Target, a T9SS type A sorting domain-containing protein from Flammeovirga: MLLKKIKRSKKKNTSQNKWMVYPTLVYDITKIHTPLPTDKFSICIKCINDKIIFESEGCGITDINMSKFDKGIYNIYIHYKGGQYYSRVLKR
Starting binder, an 86-residue minibinder: SLYNALPELIAEASGGKKSVEDVKNAFKKLGVSKENVEYDEDRILKVFVDLGVKFVDSVDVLEKKGLVAEDMDPMDYMIEAAQNLQ

Structure prediction before any mutation:
Amino acid sequence: MLLKKIKRSKKKNTSQNKWMVYPTLVYDITKIHTPLPTDKFSICIKCINDKIIFESEGCGITDINMSKFDKGIYNIYIHYKGGQYYSRVLKR
Amino acid sequence: SLYNALPELIAEASGGKKSVEDVKNAFKKLGVSKENVEYDEDRILKVFVDLGVKFVDSVDVLEKKGLVAEDMDPMDYMIEAAQNLQ
Repeated sequence: MLLKKIKRSKKKNTSQNKWMVYPTLVYDITKIHTPLPTDKFSICIKCINDKIIFESEGCGITDINMSKFDKGIYNIYIHYKGGQYYSRVLKR
Repeated sequence: SLYNALPELIAEASGGKKSVEDVKNAFKKLGVSKENVEYDEDRILKVFVDLGVKFVDSVDVLEKKGLVAEDMDPMDYMIEAAQNLQ
């Protein structure tokens, strides 16, 4: 299978130390990446109909197990001191 | 154009359960237009919900066509990949 990347000029995450959710196409596990291992955050995951299906807290790089989630688009909201980070993921 | 490409993608993603015309009717019902289709992502997601078509199936269709991206927002991926099907 040929892998083909398609990118627009929209800024996307790189391997720099910053807030990130990766992967965004998720079979089982995605990760919350923090700039520092001591960074604390809260997380809220919503279905596309805005129903909250998951809430938790974390510190540093944290695994989010989505293996029990129904297939679909999810909005992931991360709140930390001084800011917030938003990502969408597709549960496959 | 994206406005014309999306109904074909969504119809294919339905596994033949929805026609291109069914999708175009949902566009009219939900207010998807040539002017907003590139920017109003939530309205596109509402089309999927209204038609009972799973978004993941559209991504699966695109992957079968050789268009895969792991480091992108899945909605941005679907939009950009659909534009390349023109």

Sorting domains of this kind mark proteins for export through the bacterial type IX secretion system. The site on the target combines greasy and positively charged surface. Ile73, Val89 and Leu90 lie on its strands and offer hydrophobic contact. Arg88, also on a strand, and Arg92, in a loop, carry positive charge. Tyr22 and Thr24 sit at another edge.

The starting binder meets this surface mainly with helices 3 and 4, the loop after helix 4, and the start of helix 5. Its Glu41 and Asp73 form salt bridges with the target's Arg88, while its Asp60 and Glu63 do the same with Arg92. Its Leu45, Phe55, Val56, Val59 and Pro74 supply most of the greasy contact. In the loop, the backbone of Met72 hydrogen-bonds to the target's Thr24.

Both the structures and the verdicts on each mutation come from a computer model's view of the interface; nothing here is measured in a laboratory. Each round mutates the template, meaning the best design so far.

### Round 1: Glu41, Asp71 and Asp73

Problem: What is the expected affinity change for the Glu41→Leu, Asp71→Glu, Asp73→Ala variant?

Solution: A large decrease is predicted, so the template stays as it is. In the template, Glu41 and Asp73 both pair with the target's Arg88, and Asp71 pairs with Lys7 and rests against Tyr22. The model finds no reliable placement for the variant. Leu41 and Ala73 carry no charge to offer Arg88, which probably contributes, but the three mutations can't be separated.

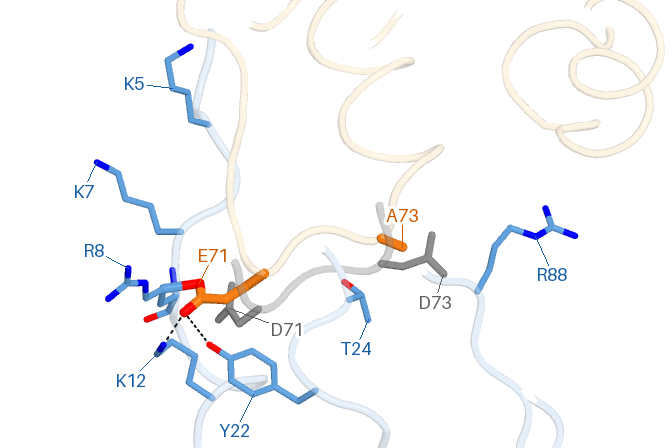
Asp71→Glu and Asp73→Ala, with the old side chains gray, the new ones orange, and target residues including Lys7, Tyr22 and Arg88 blue. Here and below, any dashes link polar atoms that lie close in one sampled model; the discussion ignores those that don't recur across predictions.

### Round 2: Met72

Problem: Tell me whether Met72→Trp leaves the binder binding the target better or worse than the template.

Solution: Much worse, by prediction, and the template is kept. Met72 sits in the loop before helix 5, where its backbone, not its side chain, hydrogen-bonds to the target's Thr24. With Trp72 the model can't settle on a bound arrangement. Trp could still make that backbone bond in principle, so its bulk is the likelier obstacle.

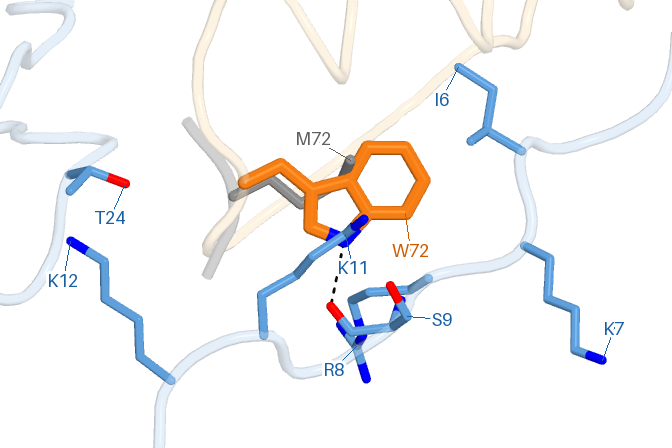
Met72→Trp, drawn with target residues including Lys11, Lys12 and Thr24.

### Round 3: Val56, Leu67 and Asp73

Problem: Rate Val56→Glu, Leu67→Ala, Asp73→Trp: helps, hurts, or neutral?

Solution: It hurts, and the predicted loss is large; the template doesn't change. Val56, on helix 4, touches the target's Lys71, Leu90 and Arg92. Leu67 lies against Lys4, and Asp73 holds Arg88. None of these contacts can be traced in the variant, whose position is uncertain. Trp73 has no negative charge for Arg88, a plausible factor, though this round can't isolate it.

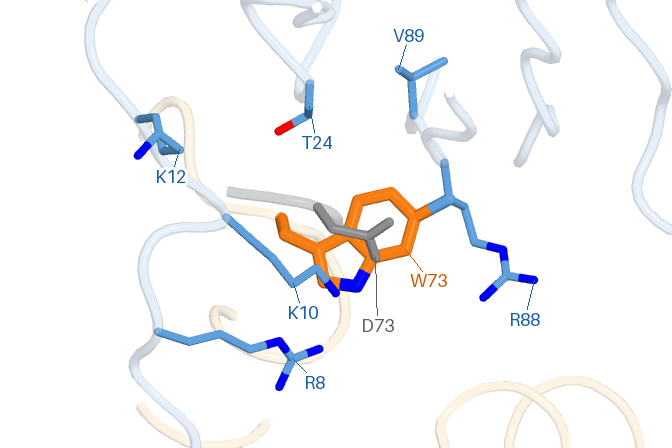
Asp73→Trp, drawn with target residues including Thr24, Arg88 and Val89.

### Round 4: Leu45, Val59 and Glu80

Problem: Should I expect Leu45→Tyr, Val59→Tyr, Glu80→Arg to leave binding to the target intact, or change it?

Solution: Change it, much for the worse, according to the prediction. The template carries on. Leu45 on helix 3 covers the target's Ile73, Val59 on helix 4 meets Leu90, and Glu80 on helix 5 lies along Ile6. The variant has no dependable pose. Two tyrosines, larger and more polar than the residues they replace, may fit poorly against this greasy surface, but blame can't be divided.

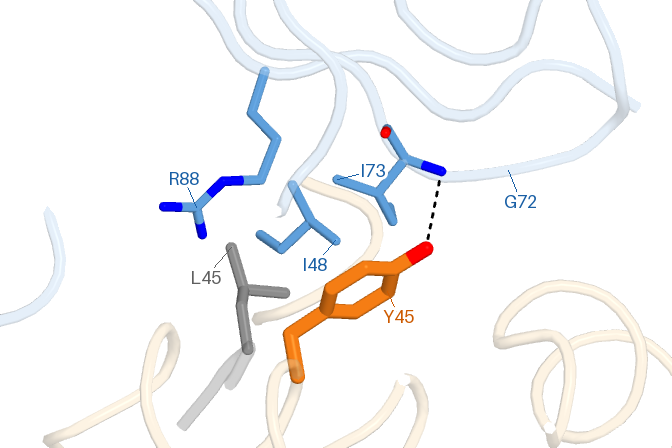
Leu45→Tyr, drawn with the target's Ile48, Gly72, Ile73 and Arg88.

### Round 5: Val68, Met78 and Asn84

Problem: What happens to binding if we go with Val68→Glu, Met78→Phe, Asn84→Arg?

Solution: It improves, the model predicts, and this variant becomes the template. Val68 and Asn84 only grazed the target's Lys4 and Ile6, and Met78 had no lasting contact. The new side chains have none either. The binder does shift, and its Met75 now rests on the target's Ile73. That is one extra greasy contact, but the contacts don't show which mutation deserves credit.

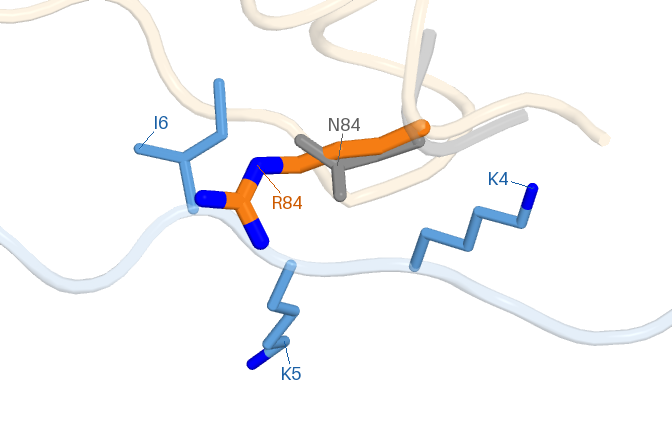
Asn84→Arg, with the old binder laid onto the new pose and the target's Lys4, Lys5 and Ile6 drawn.

### Round 6: Asp73

Problem: Would Asp73→Trp, alone on the new template, make the binder better?

Solution: Probably not; it looks much worse in the prediction, and the template stands. Asp73 touches the target's Arg88 and forms a salt bridge with it. With Trp73, no trustworthy pose emerges. This time there is no second mutation to share the blame. The likely reason is that a large, uncharged ring can't replace a small acid facing an arginine.

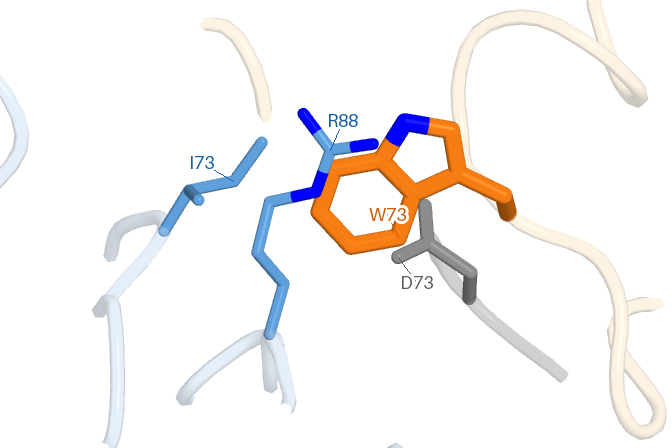
Asp73→Trp, with the variant laid onto the earlier design's pose and the target's Ile73 and Arg88 drawn.

### Round 7: Glu41

Problem: What is the expected affinity change for the Glu41→Pro variant?

Solution: An increase is predicted, and Pro41 joins the template. Glu41's salt bridge with the target's Arg88 is gone, and Pro41 merely brushes that residue. But the neighboring Asp42 now forms a salt bridge with Arg88, and Leu45 lies against Ile73, while Met75 gives up its contact there. Negative charge beside Arg88 is thus preserved, which may explain why losing Glu41 is tolerated. Why the design gains overall is less clear.

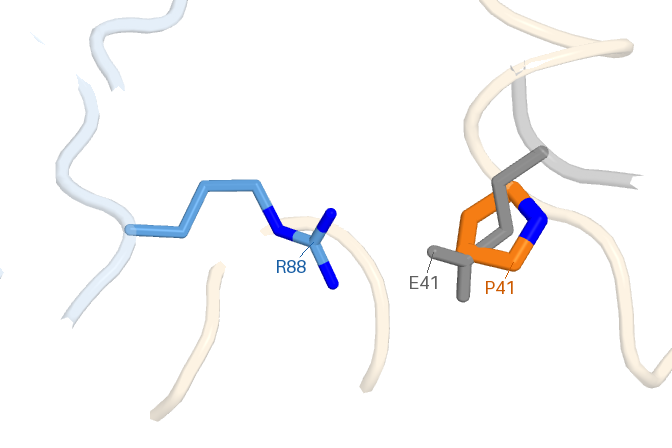
Glu41→Pro, drawn with the target's Arg88.

### Round 8: Lys18

Problem: Tell me whether Lys18→Tyr leaves the binder binding the target better or worse than the template.

Solution: Neither; predicted binding looks about equal, so the template keeps Lys18. This loop residue has no lasting target contact before or after. The pose shifts, bringing Leu45 to the target's Ile48 and giving Asp71 hydrogen bonds to Tyr22 and Thr24, yet the verdict hardly moves. Position 18 lies away from the contacts, which probably accounts for its small effect.

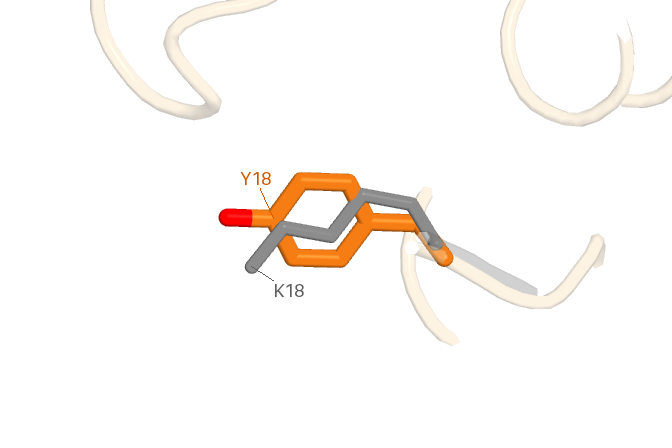
Lys18→Tyr, with the old binder laid onto the new pose and no target residue close enough to be drawn.

### Round 9: Val59, Glu68 and Ala69

Problem: Rate Val59→Pro, Glu68→Ile, Ala69→Leu: helps, hurts, or neutral?

Solution: It hurts badly, by prediction, and the template is unchanged. Val59 covers the target's Leu90 from helix 4. In the following loop, Glu68 makes no lasting contact and Ala69 skims Leu25 and Arg92. The variant can't be placed with confidence. Leucine is bulkier than alanine and may crowd that close approach, though either of the other mutations could be responsible instead.

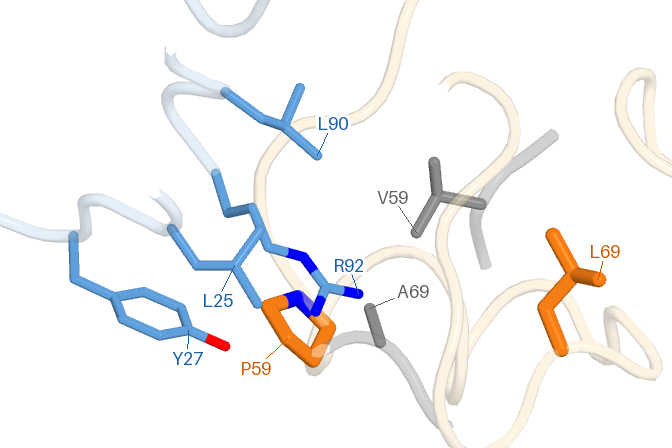
Val59→Pro and Ala69→Leu, with the variant laid onto the earlier design's pose and target residues including Leu25, Leu90 and Arg92 drawn.

### Round 10: Asp60, Asp73 and Pro74

Problem: Should I expect Asp60→Glu, Asp73→Glu, Pro74→Val to leave binding to the target intact, or change it?

Solution: Change it, for the worse and by a wide margin, the model predicts. The template remains. Asp60 pairs with the target's Arg92, and Asp73 with Arg88. Pro74, opening helix 5, touches Ile73, Arg88, Val89 and Leu90. The variant's own contacts can't be read. Both acids keep their charge but grow longer, so length may matter here; the loss of Pro74 is an equally open explanation.

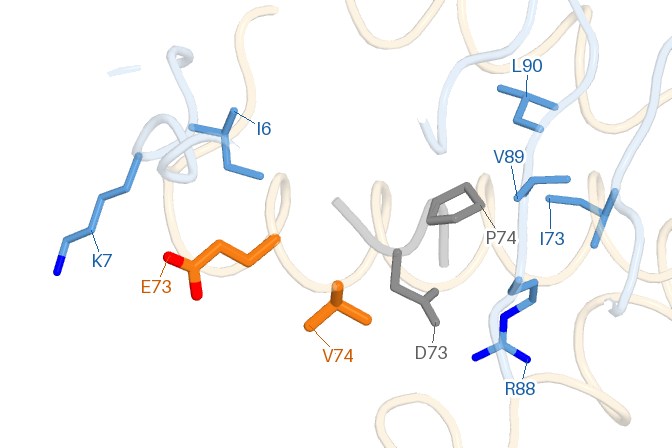
Pro74→Val and Asp73→Glu, with the variant laid onto the earlier design's pose and target residues including Ile73, Arg88 and Leu90 drawn.

### Round 11: Pro7

Problem: What happens to binding if we go with Pro7→Ala?

Solution: Nothing much; it is predicted to be roughly unchanged, and the template keeps Pro7. This helix 1 residue has no lasting target contact in either form. The pose moves a little and Met75 regains the target's Ile73, without a clear benefit. A small side chain replacing another away from the interface would be expected to matter little.

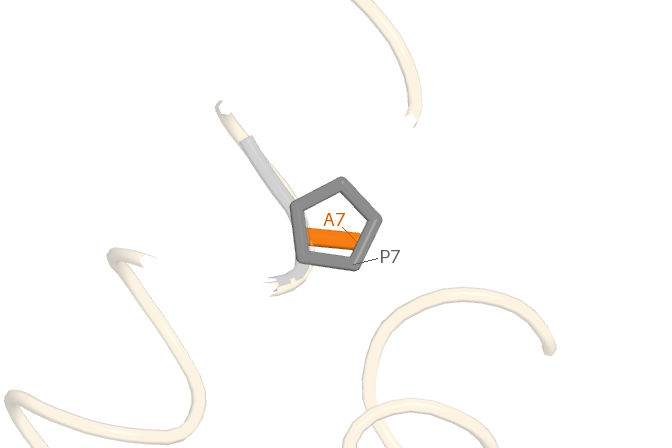
Pro7→Ala, with no target residue close enough to be drawn.

### Round 12: Glu63, Glu68 and Met72

Problem: Would Glu63→Gln, Glu68→Asp, Met72→Tyr make the binder better?

Solution: Probably not; it looks much worse by prediction, and the template holds. Glu63 on helix 4 forms a salt bridge with the target's Arg92, Glu68 touches nothing lastingly, and Met72 bonds to Thr24 through its backbone. No bound pose can be relied on for the variant. Gln63 is neutral and can't form that salt bridge, a likely cost, although Tyr72 may be just as harmful.

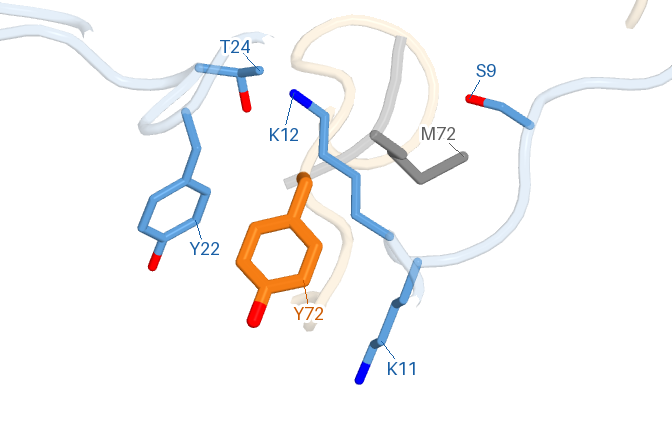
Met72→Tyr, drawn with target residues including Lys11, Tyr22 and Thr24.

### Round 13: Gly66, Ala81 and Arg84

Problem: What is the expected affinity change for the Gly66→Trp, Ala81→Tyr, Arg84→Trp variant?

Solution: A large decrease is predicted, and the template goes forward unaltered. None of the three original residues has a lasting target contact, so no lost contact explains the result. The model simply fails to place the variant. One possibility is that three big aromatic side chains disturb the binder itself or its approach, but which of them matters is unknown.

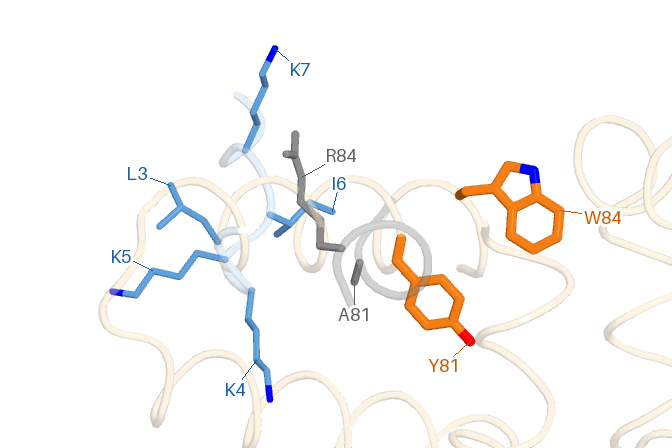
Arg84→Trp and Ala81→Tyr, with the variant laid onto the earlier design's pose and target residues including Lys4, Lys5 and Ile6 drawn.

### Round 14: Phe55, Leu67 and Arg84

Problem: Tell me whether Phe55→His, Leu67→Met, Arg84→Ile leaves the binder binding the target better or worse than the template.

Solution: Much worse, in the model's estimate, so the template is retained. Phe55 on helix 4 lies against the target's Ile73 and Leu90; Leu67 and Arg84 have no lasting contacts. The variant's pose is too uncertain to interpret. Histidine is more polar than phenylalanine and suits a greasy patch less well, which makes it a reasonable suspect, not a proven one.

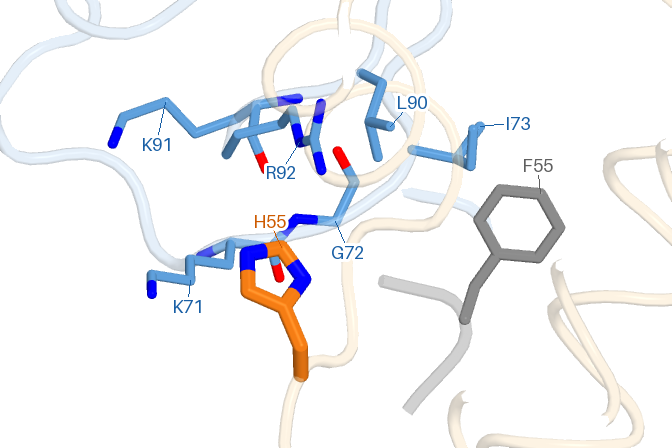
Phe55→His, with the variant laid onto the earlier design's pose and target residues including Ile73, Leu90 and Arg92 drawn.

### Round 15: Leu45

Problem: Rate Leu45→Ile: helps, hurts, or neutral?

Solution: Neutral, by prediction, and the template keeps Leu45. Leu45 rests on the target's Ile73; after a shift in pose, Ile45 rests on Ile48 instead. One greasy contact replaces another. Leucine and isoleucine are equal in size and similarly hydrophobic, which probably explains the even result.

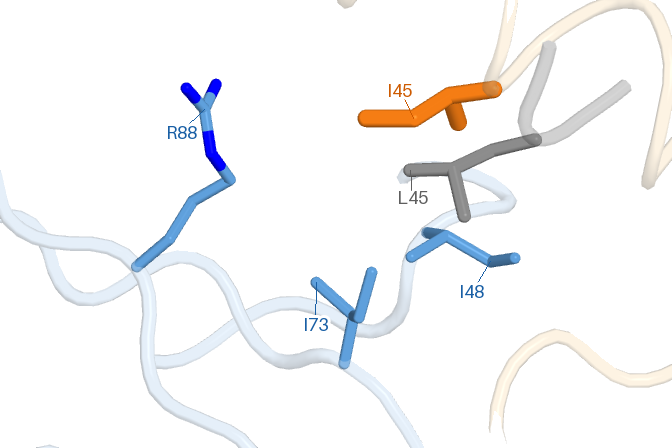
Leu45→Ile, drawn with the target's Ile48, Ile73 and Arg88.

### Round 16: Asp73

Problem: Should I expect Asp73→Tyr to leave binding to the target intact, or change it?

Solution: Change it, much for the worse, the prediction says. The template is untouched. Asp73 again gives up its contact and salt bridge with the target's Arg88, and Tyr73 yields no credible pose. As with Trp73, the mutation stands alone. Tyr is bulky and normally uncharged, so it likely can't do the work of a compact acid here.

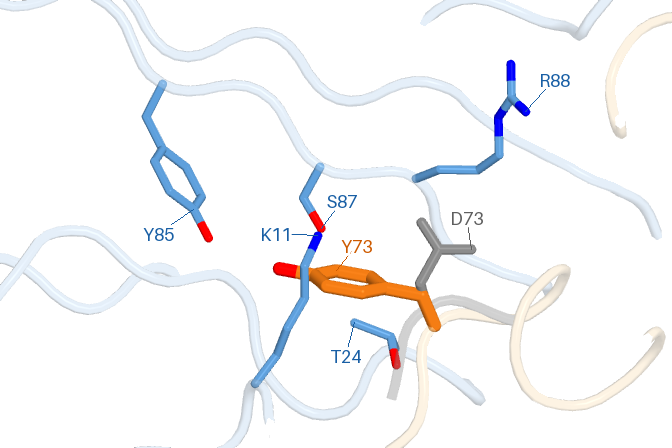
Asp73→Tyr, drawn with target residues including Thr24, Tyr85 and Arg88.

### Round 17: Lys18, Leu30 and Pro41

Problem: What happens to binding if we go with Lys18→Tyr, Leu30→Asn, Pro41→His?

Solution: Binding gets much weaker, by prediction, and the template persists. Lys18 and Leu30 have no lasting target contacts, and Pro41 only skims Arg88. The variant has no settled position. Lys18→Tyr alone is neutral on this same template, so suspicion shifts to the other two or to the combination. Asn30 is polar where Leu30 is greasy, which may unsettle the binder, but the contacts can't confirm it.

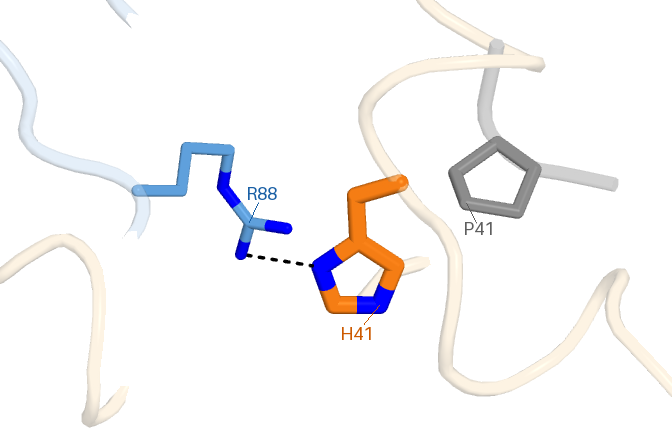
Pro41→His, drawn with the target's Arg88.

### Round 18: Leu6, Lys18 and Ser58

Problem: Would Leu6→Ile, Lys18→Tyr, Ser58→Val make the binder better?

Solution: Probably, yes; the model predicts an improvement, and this variant replaces the template. None of the three positions has a lasting target contact before or after. The pose shifts, however: Leu45 moves from the target's Ile73 to Ile48, Met75 takes up Ile73, and Ala69 meets Leu25, while Val59 loses Leu90. The added greasy contacts may help. Lys18→Tyr is neutral alone, but credit can't be assigned among the three.

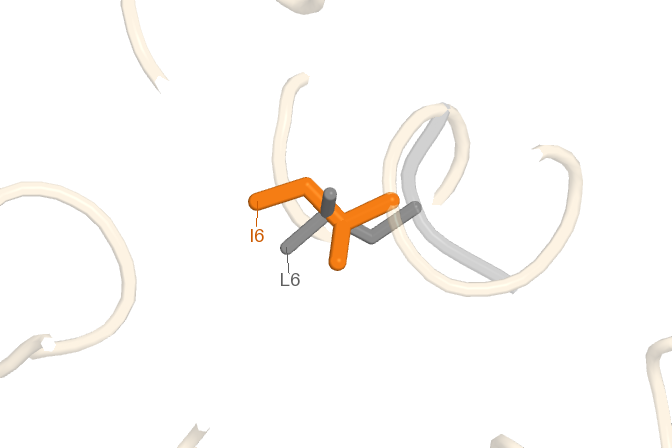
Leu6→Ile, with the old binder laid onto the new pose and no target residue close enough to be drawn.

### The best design

The round 18 variant is the best overall, and it is predicted to bind far better than the starting binder. It combines the mutations of rounds 5, 7 and 18.

Final binder: SLYNAIPELIAEASGGKYSVEDVKNAFKKLGVSKENVEYDPDRILKVFVDLGVKFVDVVDVLEKKGLEAEDMDPMDYFIEAAQRLQ

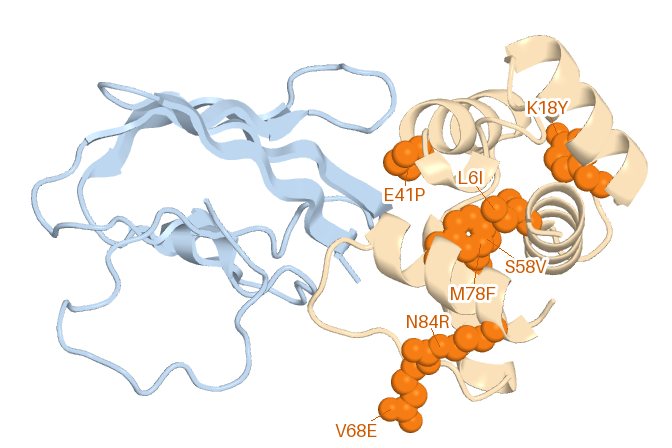
The whole final complex, with the target pale blue, the binder pale orange, and side chains that differ from the start shown as orange spheres.

### What this target wants from a binder

The predictions favor acids facing the target's two arginines. Asp73 is the clearest case: Trp and Tyr each fail there alone, and Ala and Glu fail in company, so a short acid is the safest choice. Asp42 can take over the Arg88 salt bridge from Glu41, and Pro41 is then favored. Asp60 and Glu63 serve Arg92; changes to them fail only alongside others, so their individual weight is unproven.

Between the charges, the target wants greasy side chains. Phe55 covers Ile73 and Leu90, and Pro74 and Met75 add to that contact. Position 45 accepts Leu or Ile, while Tyr appears only in a failed combination. Val56 is best left hydrophobic, with the same caution about combined mutations.

At the loop, Met72 is worth keeping: its backbone bonds to Thr24, Trp fails there alone, and Tyr fails in company. Asp71 hydrogen-bonds to Thr24 and to the backbone of Thr24 and Leu25, so its acid also looks valuable. Small Ala69 fits beside Leu25.

Avoid bulky aromatics at positions 72 and 73, and be wary of them at 66, 81 and 84, where they fail together. Positions away from the interface can still matter: some mutations there are neutral, and others accompany a better pose without touching the target.